The starting design was an antibody Fv with no settled position on its target, the cell division protein BolA from Gammaproteobacteria. All structures and effects on binding described here came from computer prediction, not from laboratory measurement.

Target sequence: MNLEEIRQILDTAFPDGKVELEADGDRLTLALVSDRFEGLNRVKRQQLVYSPLKDMISSGAVHAVTMSTITPQEAES

Starting design: VH: EVQLQQSGAELVKPGASVKLSCTASGFKLIYGILHWVKQRPEQGLEWIGRILPKDGSIKYDPKFQGKATITADTSSNAAYLQLSSLTSEDTAVYFCARGIEYLDYWGQGTLVTVSS VL: DIVLTQSPASLAVSLGQRATISCRASESSSSSSSYSVHWYQQKPGQPPKLLIYRTSTLQSGIPTRFSGSGSRTDFTLTINPVEADDVATYYCQQKYEIVMAFGGGTKLEIK

Folding the sequences together gives this model.
Amino acid sequence: MNLEEIRQILDTAFPDGKVELEADGDRLTLALVSDRFEGLNRVKRQQLVYSPLKDMISSGAVHAVTMSTITPQEAES
Amino acid sequence: EVQLQQSGAELVKPGASVKLSCTASGFKLIYGILHWVKQRPEQGLEWIGRILPKDGSIKYDPKFQGKATITADTSSNAAYLQLSSLTSEDTAVYFCARGIEYLDYWGQGTLVTVSS
Amino acid sequence: DIVLTQSPASLAVSLGQRATISCRASESSSSSSSYSVHWYQQKPGQPPKLLIYRTSTLQSGIPTRFSGSGSRTDFTLTINPVEADDVATYYCQQKYEIVMAFGGGTKLEIK
Repeated sequence: MNLEEIRQILDTAFPDGKVELEADGDRLTLALVSDRFEGLNRVKRQQLVYSPLKDMISSGAVHAVTMSTITPQEAES
Repeated sequence: EVQLQQSGAELVKPGASVKLSCTASGFKLIYGILHWVKQRPEQGLEWIGRILPKDGSIKYDPKFQGKATITADTSSNAAYLQLSSLTSEDTAVYFCARGIEYLDYWGQGTLVTVSS
Repeated sequence: DIVLTQSPASLAVSLGQRATISCRASESSSSSSSYSVHWYQQKPGQPPKLLIYRTSTLQSGIPTRFSGSGSRTDFTLTINPVEADDVATYYCQQKYEIVMAFGGGTKLEIK
């Protein structure tokens, strides 16, 4: 798993986002703080993050993803 | 605001165990990763391990395997560090901290003193 | 195992001067992941405070007189100009997969 490739993909998709990543084998844990999550439920937020990563997930480079997808306001409350 | 509130100082005897707590406010622990860090008097920082409460996965630095036990209770928004078979080498301040790649919020630390 | 070596162990600088702290990582991963370090300030009786993450990104609320640079195994924290409030111990930190390591620390004093 190439974490810097994933970070570049997410930085491009979420230019205002704060991204943290961890890999444990083919398991990816990520935390993403972005205003783009405002007004979205958890399913919609996950879809926003999965979309730019779909090729890496479908290729099997990433088998499991654990996500934290919050707004900056939620990160502070 | 994000805060990590740690339990109070402990004075314990060699051979005993101690369980330290770290309670999060301003964020939900189930969406984060919580770490424990040891600092002996006048010494540097040593990473003990971390827990991902969402799936319960835990990782320890090998030197703390068997010494430290990290747990979390997402319903109380708290994480715990248990230290067993205490010796004078365990006398230290223990910090909890939040983050994945780097640690952006730290608790105030808990002093554990092991004295004979 | 990741080993981070900081130098110097202690540093005394005059107010207004430049302080330079070095961090060298021993781990050269074959995974070809980009390497970065993070920097913390710790004052006596306080927890560490994040200053710089991912080598050069300044944490919110940290003065611009702190800066970081470096790549691969060699990283630098620069404080310019040094102020009285900067008396502290500074630590570098790196994460490789799920394992974290800290440097041994550099104590900064005003002379």

Residues are numbered sequentially along each chain, not by an antibody scheme. Each trial was made on the best design so far, called the parent, and compared with it.

## Trial 1: light-chain E97N

The light-chain replacement E97N, in CDR-L3, was predicted to be neutral. It exchanged a negative charge for an uncharged amide, but neither version could be placed reliably on the target, leaving no contacts to interpret. The starting design remained the parent.

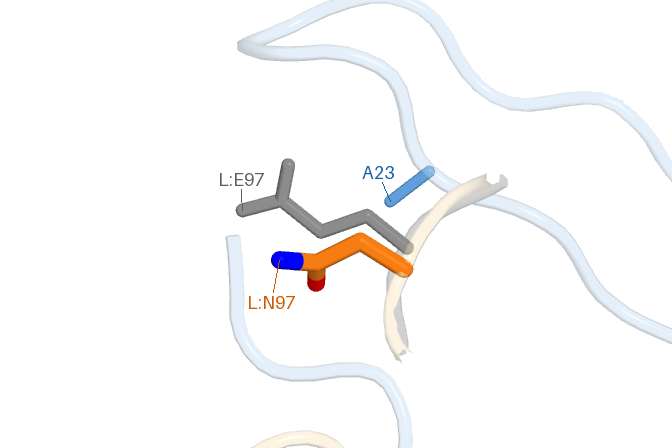
Light-chain E97N is shown near target Ala23, with the old side chain gray, the new one orange and the target blue. Each close-up shows one of several predicted models, with close polar atoms joined by dashes; the text goes by what most predictions agree on, which may be fewer bonds.

## Trial 2: heavy-chain I100L

Heavy-chain I100L, in CDR-H3, was predicted to improve binding and was carried forward. The antibody now took up a defined position. Leu100 nestled against target Glu20, Leu21, Glu22, Thr29 and Leu30, while its backbone hydrogen-bonded to Glu20. Leucine and isoleucine are equal in size but branch at different carbons, so shape probably decided the fit against these target strands.

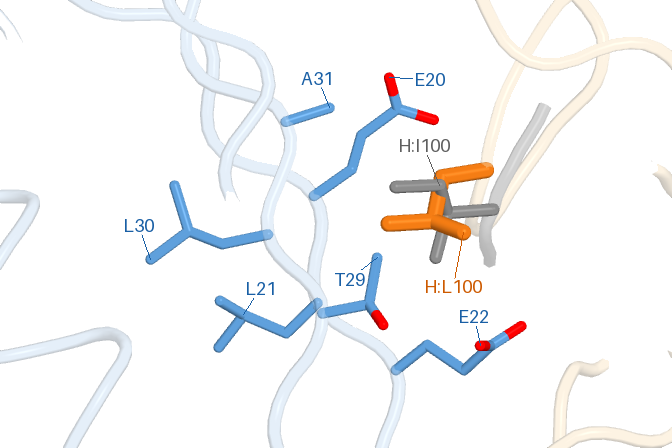
Heavy-chain I100L is shown with target Glu20, Leu21, Glu22, Thr29, Leu30 and Ala31.

## Trial 3: heavy-chain R98P

With heavy-chain R98P, at the base of CDR-H3, the antibody was far less likely to bind, by the model. Arg98 had donated a hydrogen bond to the backbone of target Ala75, and the variant had no dependable placement. Proline cannot donate that bond, and its rigid ring may also have distorted the loop. Arg98 stayed.

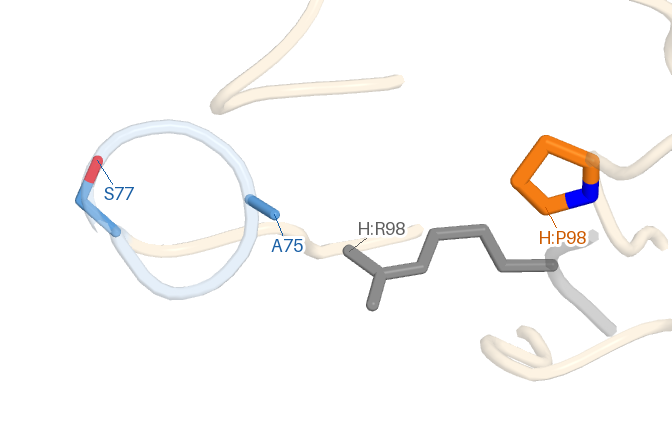
Heavy-chain R98P is shown with target Ala75 and Ser77.

## Trial 4: heavy-chain K54V/light-chain S34L

Heavy-chain K54V in CDR-H2 and light-chain S34L in CDR-L1 were together predicted to boost binding, and both were kept. Heavy-chain Lys54 had hydrogen-bonded to the backbone of target Met67, whereas valine only grazed target Thr66. Light-chain Ser34 had just reached target Glu4 and Arg7, whereas leucine lay against Leu3 and Arg7.

Nearby, light-chain Ser31 gained hydrogen bonds to the backbone of target Met1 and Leu3, and the backbone of light-chain Tyr35 gained one to target Glu4. A larger nonpolar side chain may have seated CDR-L1 on the target's first helix, although neither replacement was tried alone.

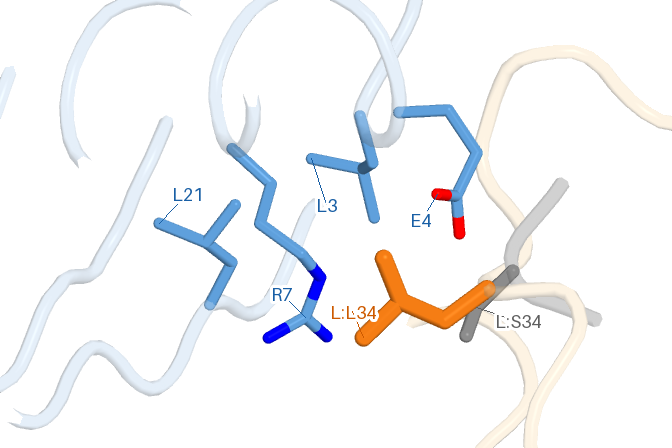
Light-chain S34L is shown with target Leu3, Glu4, Arg7 and Leu21.

## Trial 5: light-chain Y53I

The modelled interaction got weaker with Y53I in the light-chain framework, so the parent stood. Tyr53 had rested against target Lys18, but isoleucine found no lasting contact. CDR-L1 also lost its links to the target from Ser31 to Leu3, Leu34 to Arg7 and Tyr35 to Glu4. The aromatic ring may therefore have helped to position the light chain more broadly.

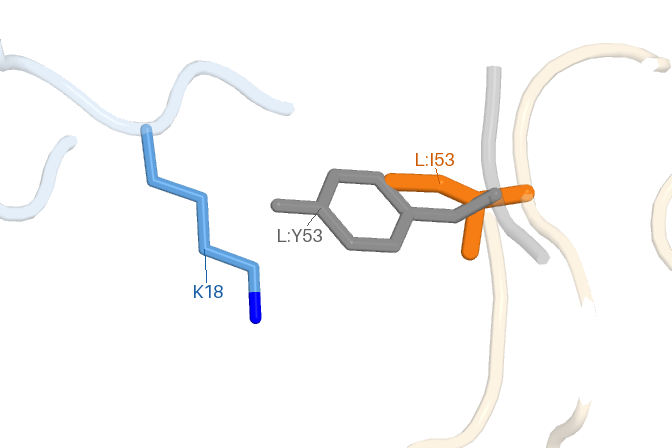
Light-chain Y53I is shown beside target Lys18.

## Trial 6: heavy-chain I33P

Heavy-chain I33P, in CDR-H1, left predicted binding about the same and was not adopted. Ile33 had only brushed target Ala31, and proline made no consistent contact. Heavy-chain Tyr31 picked up target Glu74, while heavy-chain Leu52 and Glu101 lost their packing against target Thr66 and Leu21, respectively. Light-chain Ser31 also lost its bond to target Leu3. The contacts did not explain why these losses cost so little.

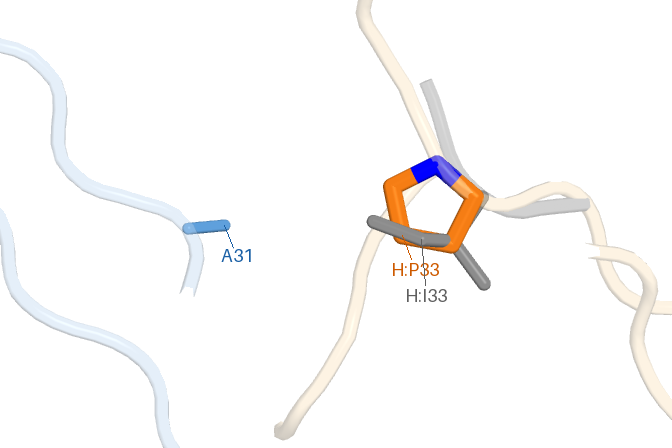
Heavy-chain I33P is shown beside target Ala31.

## Trial 7: heavy-chain L100K/light-chain S36Y

Combining heavy-chain L100K in CDR-H3 with light-chain S36Y in CDR-L1 was predicted to impair binding severely, and the pair was dropped. Leu100 had been lodged against the target's strands, while Ser36 had only skimmed target Arg7. The variant no longer docked in a defined way. Putting a charge into leucine's snug site was a plausible cause, but the bulky tyrosine could have contributed.

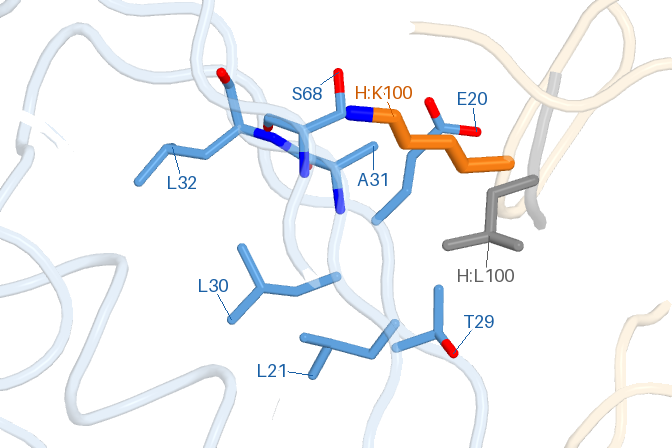
Heavy-chain L100K is laid onto the parent's pose, among target Glu20, Leu21, Thr29, Leu30, Ala31, Leu32 and Ser68.

## Trial 8: light-chain S31D/Y53V

Light-chain S31D/Y53V, spanning CDR-L1 and the framework, was predicted to diminish binding and was discarded. Neither new residue held a contact, so Ser31's bonds to target Met1 and Leu3 disappeared along with Tyr53's contact with target Lys18. Light-chain Leu34 also came away from target Leu3 and Arg7, and light-chain Tyr35 lost its bond to target Glu4. The pattern resembled Y53I, so the aspartate could not be singled out.

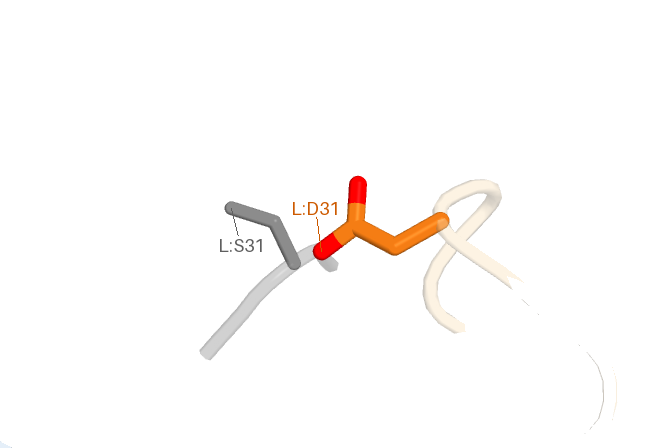
Light-chain S31D is shown with the parent laid onto the variant's pose and no target residue close enough to draw.

## Trial 9: light-chain Y53N

The light-chain framework replacement Y53N was predicted to be deleterious. Asparagine did not keep the contact with target Lys18. Light-chain Ser31 lost its hydrogen bonds, and light-chain Leu34 left target Arg7. Polar asparagine and nonpolar isoleucine had now both fared worse, suggesting that tyrosine's reach or flat ring mattered more than polarity. Tyr53 was retained.

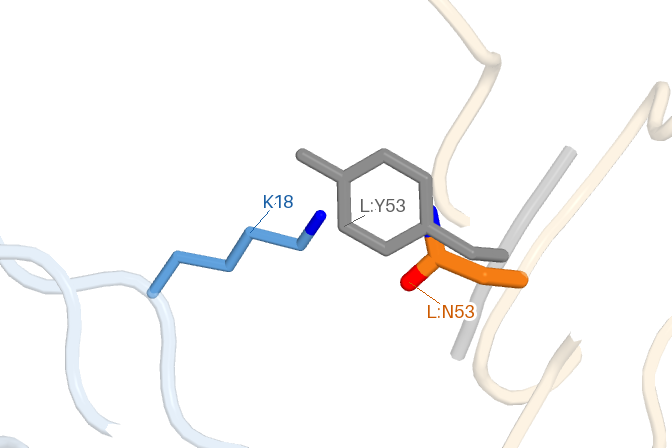
Light-chain Y53N is shown beside target Lys18.

## Trial 10: light-chain S32N

Light-chain S32N, in CDR-L1, made the antibody more likely to bind, by the model, and gave the new parent. Ser32 had shared a backbone hydrogen bond with target Met1. Asparagine instead leaned on target Ala23 and bonded to the backbone of Gly25. Light-chain Leu34 added contact with target Glu4, and light-chain Ser36 gained a hydrogen bond to target Arg7. The longer amide side chain apparently gave the loop an anchor beyond the helix.

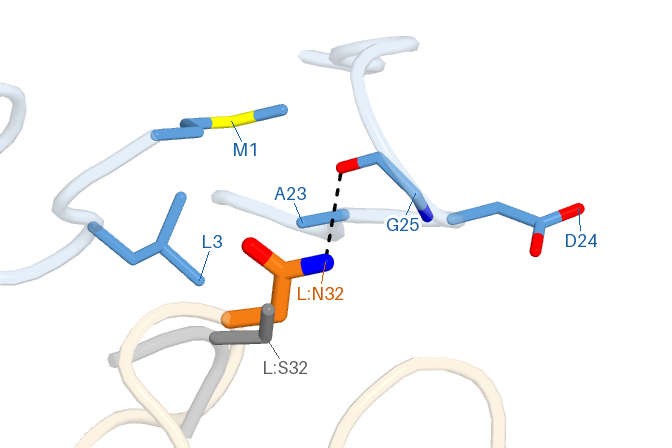
Light-chain S32N is shown with target Met1, Leu3, Ala23, Asp24 and Gly25.

## Trial 11: heavy-chain Y31I/light-chain L34F

With heavy-chain Y31I in CDR-H1 and light-chain L34F in CDR-L1, the modelled interaction got weaker, and neither was kept. Ile31 preserved tyrosine's backbone hydrogen bond to target Ser68 but touched Ile70 and Glu74 instead of Arg42. Phe34 still met target Leu3 and Arg7, trading Glu4 for Leu21. These exchanges did not clearly explain the decline or reveal which replacement caused it.

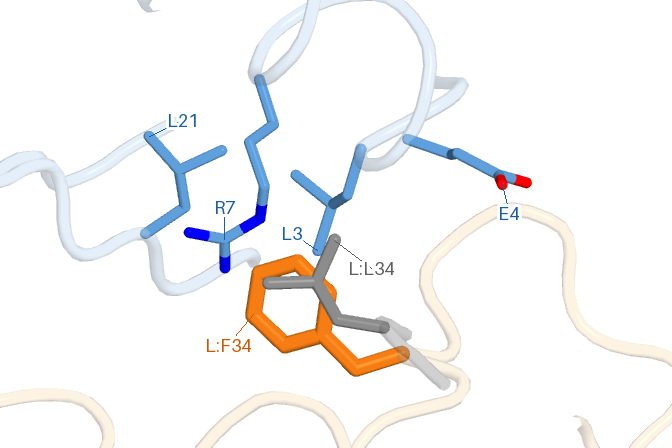
Light-chain L34F is shown with target Leu3, Glu4, Arg7 and Leu21.

## Trial 12: heavy-chain G99Y/light-chain R54D

Heavy-chain G99Y in CDR-H3, paired with light-chain R54D in CDR-L2, was predicted to be strongly deleterious. No reliable arrangement emerged, and the parent stayed. Arg54 had formed a salt bridge with target Asp11 and lain alongside target Arg7 despite their like charges. Gly99 had lightly touched target Glu20. Aspartate may have repelled Asp11, and tyrosine may have crowded CDR-H3, but their effects could not be separated.

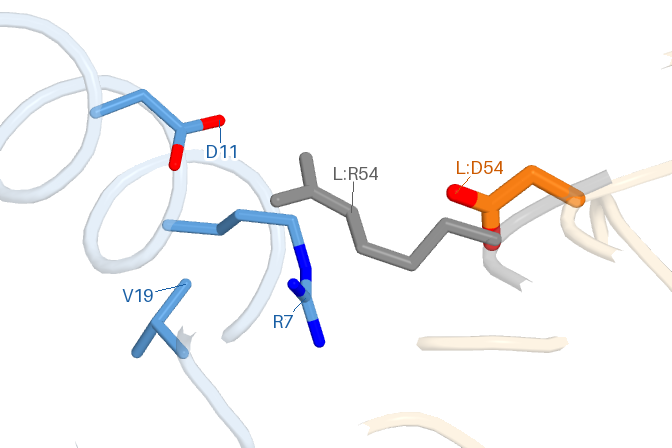
Light-chain R54D is shown with target Arg7, Asp11 and Val19.

## Trial 13: light-chain S36E

Light-chain S36E, in CDR-L1, was predicted to be beneficial and was adopted. Serine's hydrogen bond to target Arg7 became a salt bridge. The added negative charge may also have eased repulsion between Arg7 and light-chain Arg54. Elsewhere in the light chain, Leu34 reached target Leu21 and framework Arg72 formed a salt bridge with target Glu4, although Tyr35 lost its bond to Glu4.

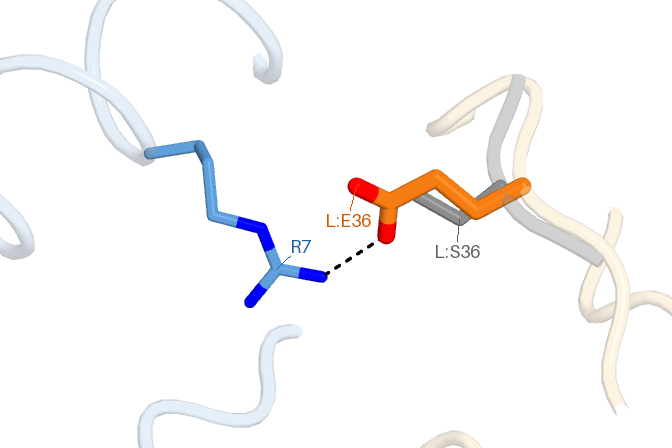
Light-chain S36E is shown beside target Arg7.

## Trial 14: light-chain I98F

The modelled interaction was essentially unchanged by light-chain I98F, in CDR-L3. Both side chains sat against target Glu22 and Asp24, and Phe98 added a backbone hydrogen bond with target Ala23. Heavy-chain Lys59 and light-chain Tyr35 gained packing against target Asp24 and Glu4, respectively. The extra contacts brought no evident advantage, and Ile98 stayed.

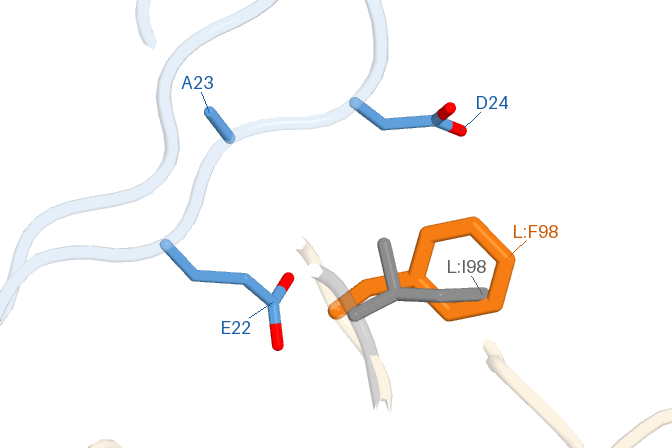
Light-chain I98F is shown with target Glu22, Ala23 and Asp24.

## Trial 15: heavy-chain Y31H/L52N

Heavy-chain Y31H/L52N, in CDR-H1 and CDR-H2, was predicted to be neutral and was not carried forward. In this parent, Tyr31 touched target Ile70 and bonded to Ser68. Histidine kept Ile70 and added Glu74 but lost the bond. Leu52 had pressed against target Thr66, whereas asparagine only brushed Thr29 and Thr66. Heavy-chain Asp55 gained packing against Thr66, perhaps compensating.

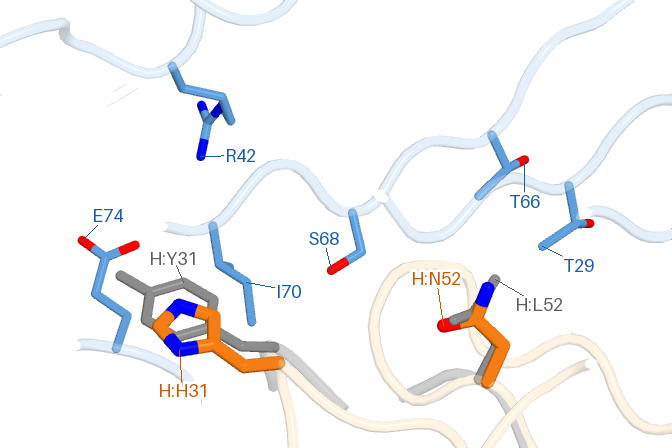
Heavy-chain Y31H/L52N is shown with target Thr29, Arg42, Thr66, Ser68, Ile70 and Glu74.

## Trial 16: heavy-chain K59L

After heavy-chain K59L, in CDR-H2, the antibody was about as likely to bind as before, by the model. Lysine's salt bridge with target Asp24 gave way to glancing contact with Glu22 and Asp24, and light-chain Ile98 lost its packing against Glu22. The bridge may have contributed little, as is common where water competes for charged groups. The parent was retained.

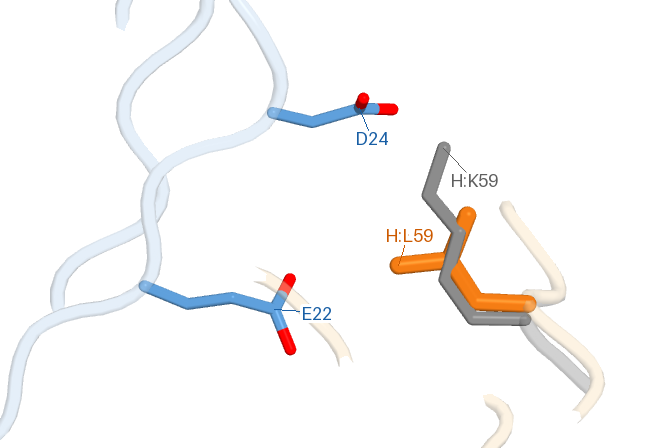
Heavy-chain K59L is shown with target Glu22 and Asp24.

## The final design and the target's preferences

The best design came from trial 13 and carried heavy-chain K54V/I100L and light-chain S32N/S34L/S36E. By the model, it was far more likely to bind than the starting design, and its interface was well defined.

Final design: VH: EVQLQQSGAELVKPGASVKLSCTASGFKLIYGILHWVKQRPEQGLEWIGRILPVDGSIKYDPKFQGKATITADTSSNAAYLQLSSLTSEDTAVYFCARGLEYLDYWGQGTLVTVSS VL: DIVLTQSPASLAVSLGQRATISCRASESSSSNSLYEVHWYQQKPGQPPKLLIYRTSTLQSGIPTRFSGSGSRTDFTLTINPVEADDVATYYCQQKYEIVMAFGGGTKLEIK

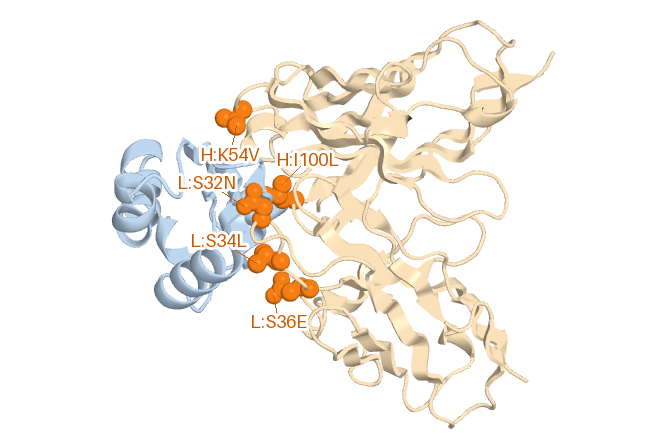
The whole final complex is shown with the target pale blue, the binder pale orange and the side chains that differ from the start as orange spheres.

The predictions favored a binder that engaged both BolA's strands and its first helix. On the strands, they favored leucine at heavy-chain position 100, with the backbone of heavy-chain Leu100, Glu101 and Tyr102 bonding to target Glu20. In the light chain, they favored asparagine at 32 to reach the backbone of target Gly25, and glutamate at 36 to pair with target Arg7. Light-chain Ser31 held the target's N-terminus, and nonpolar Leu34, introduced as part of a pair, covered the helix.

Complementary charges surrounded these anchors. Heavy-chain Glu101 also paired with target Arg7, light-chain Arg54 and Arg72 met target Asp11 and Glu4, and heavy-chain Arg50 and light-chain Lys95 met target Glu22.

The predictions disfavored proline at heavy-chain 98 and smaller side chains in place of light-chain Tyr53, even though that tyrosine was not among the final design's main contacts. The pairs containing heavy-chain L100K or light-chain R54D fared especially badly, which argued for caution about adding charge or bulk near the anchors, or reversing a paired charge. Heavy-chain positions 33 and 59 and light-chain position 98 tolerated the replacements tried, with no predicted gain.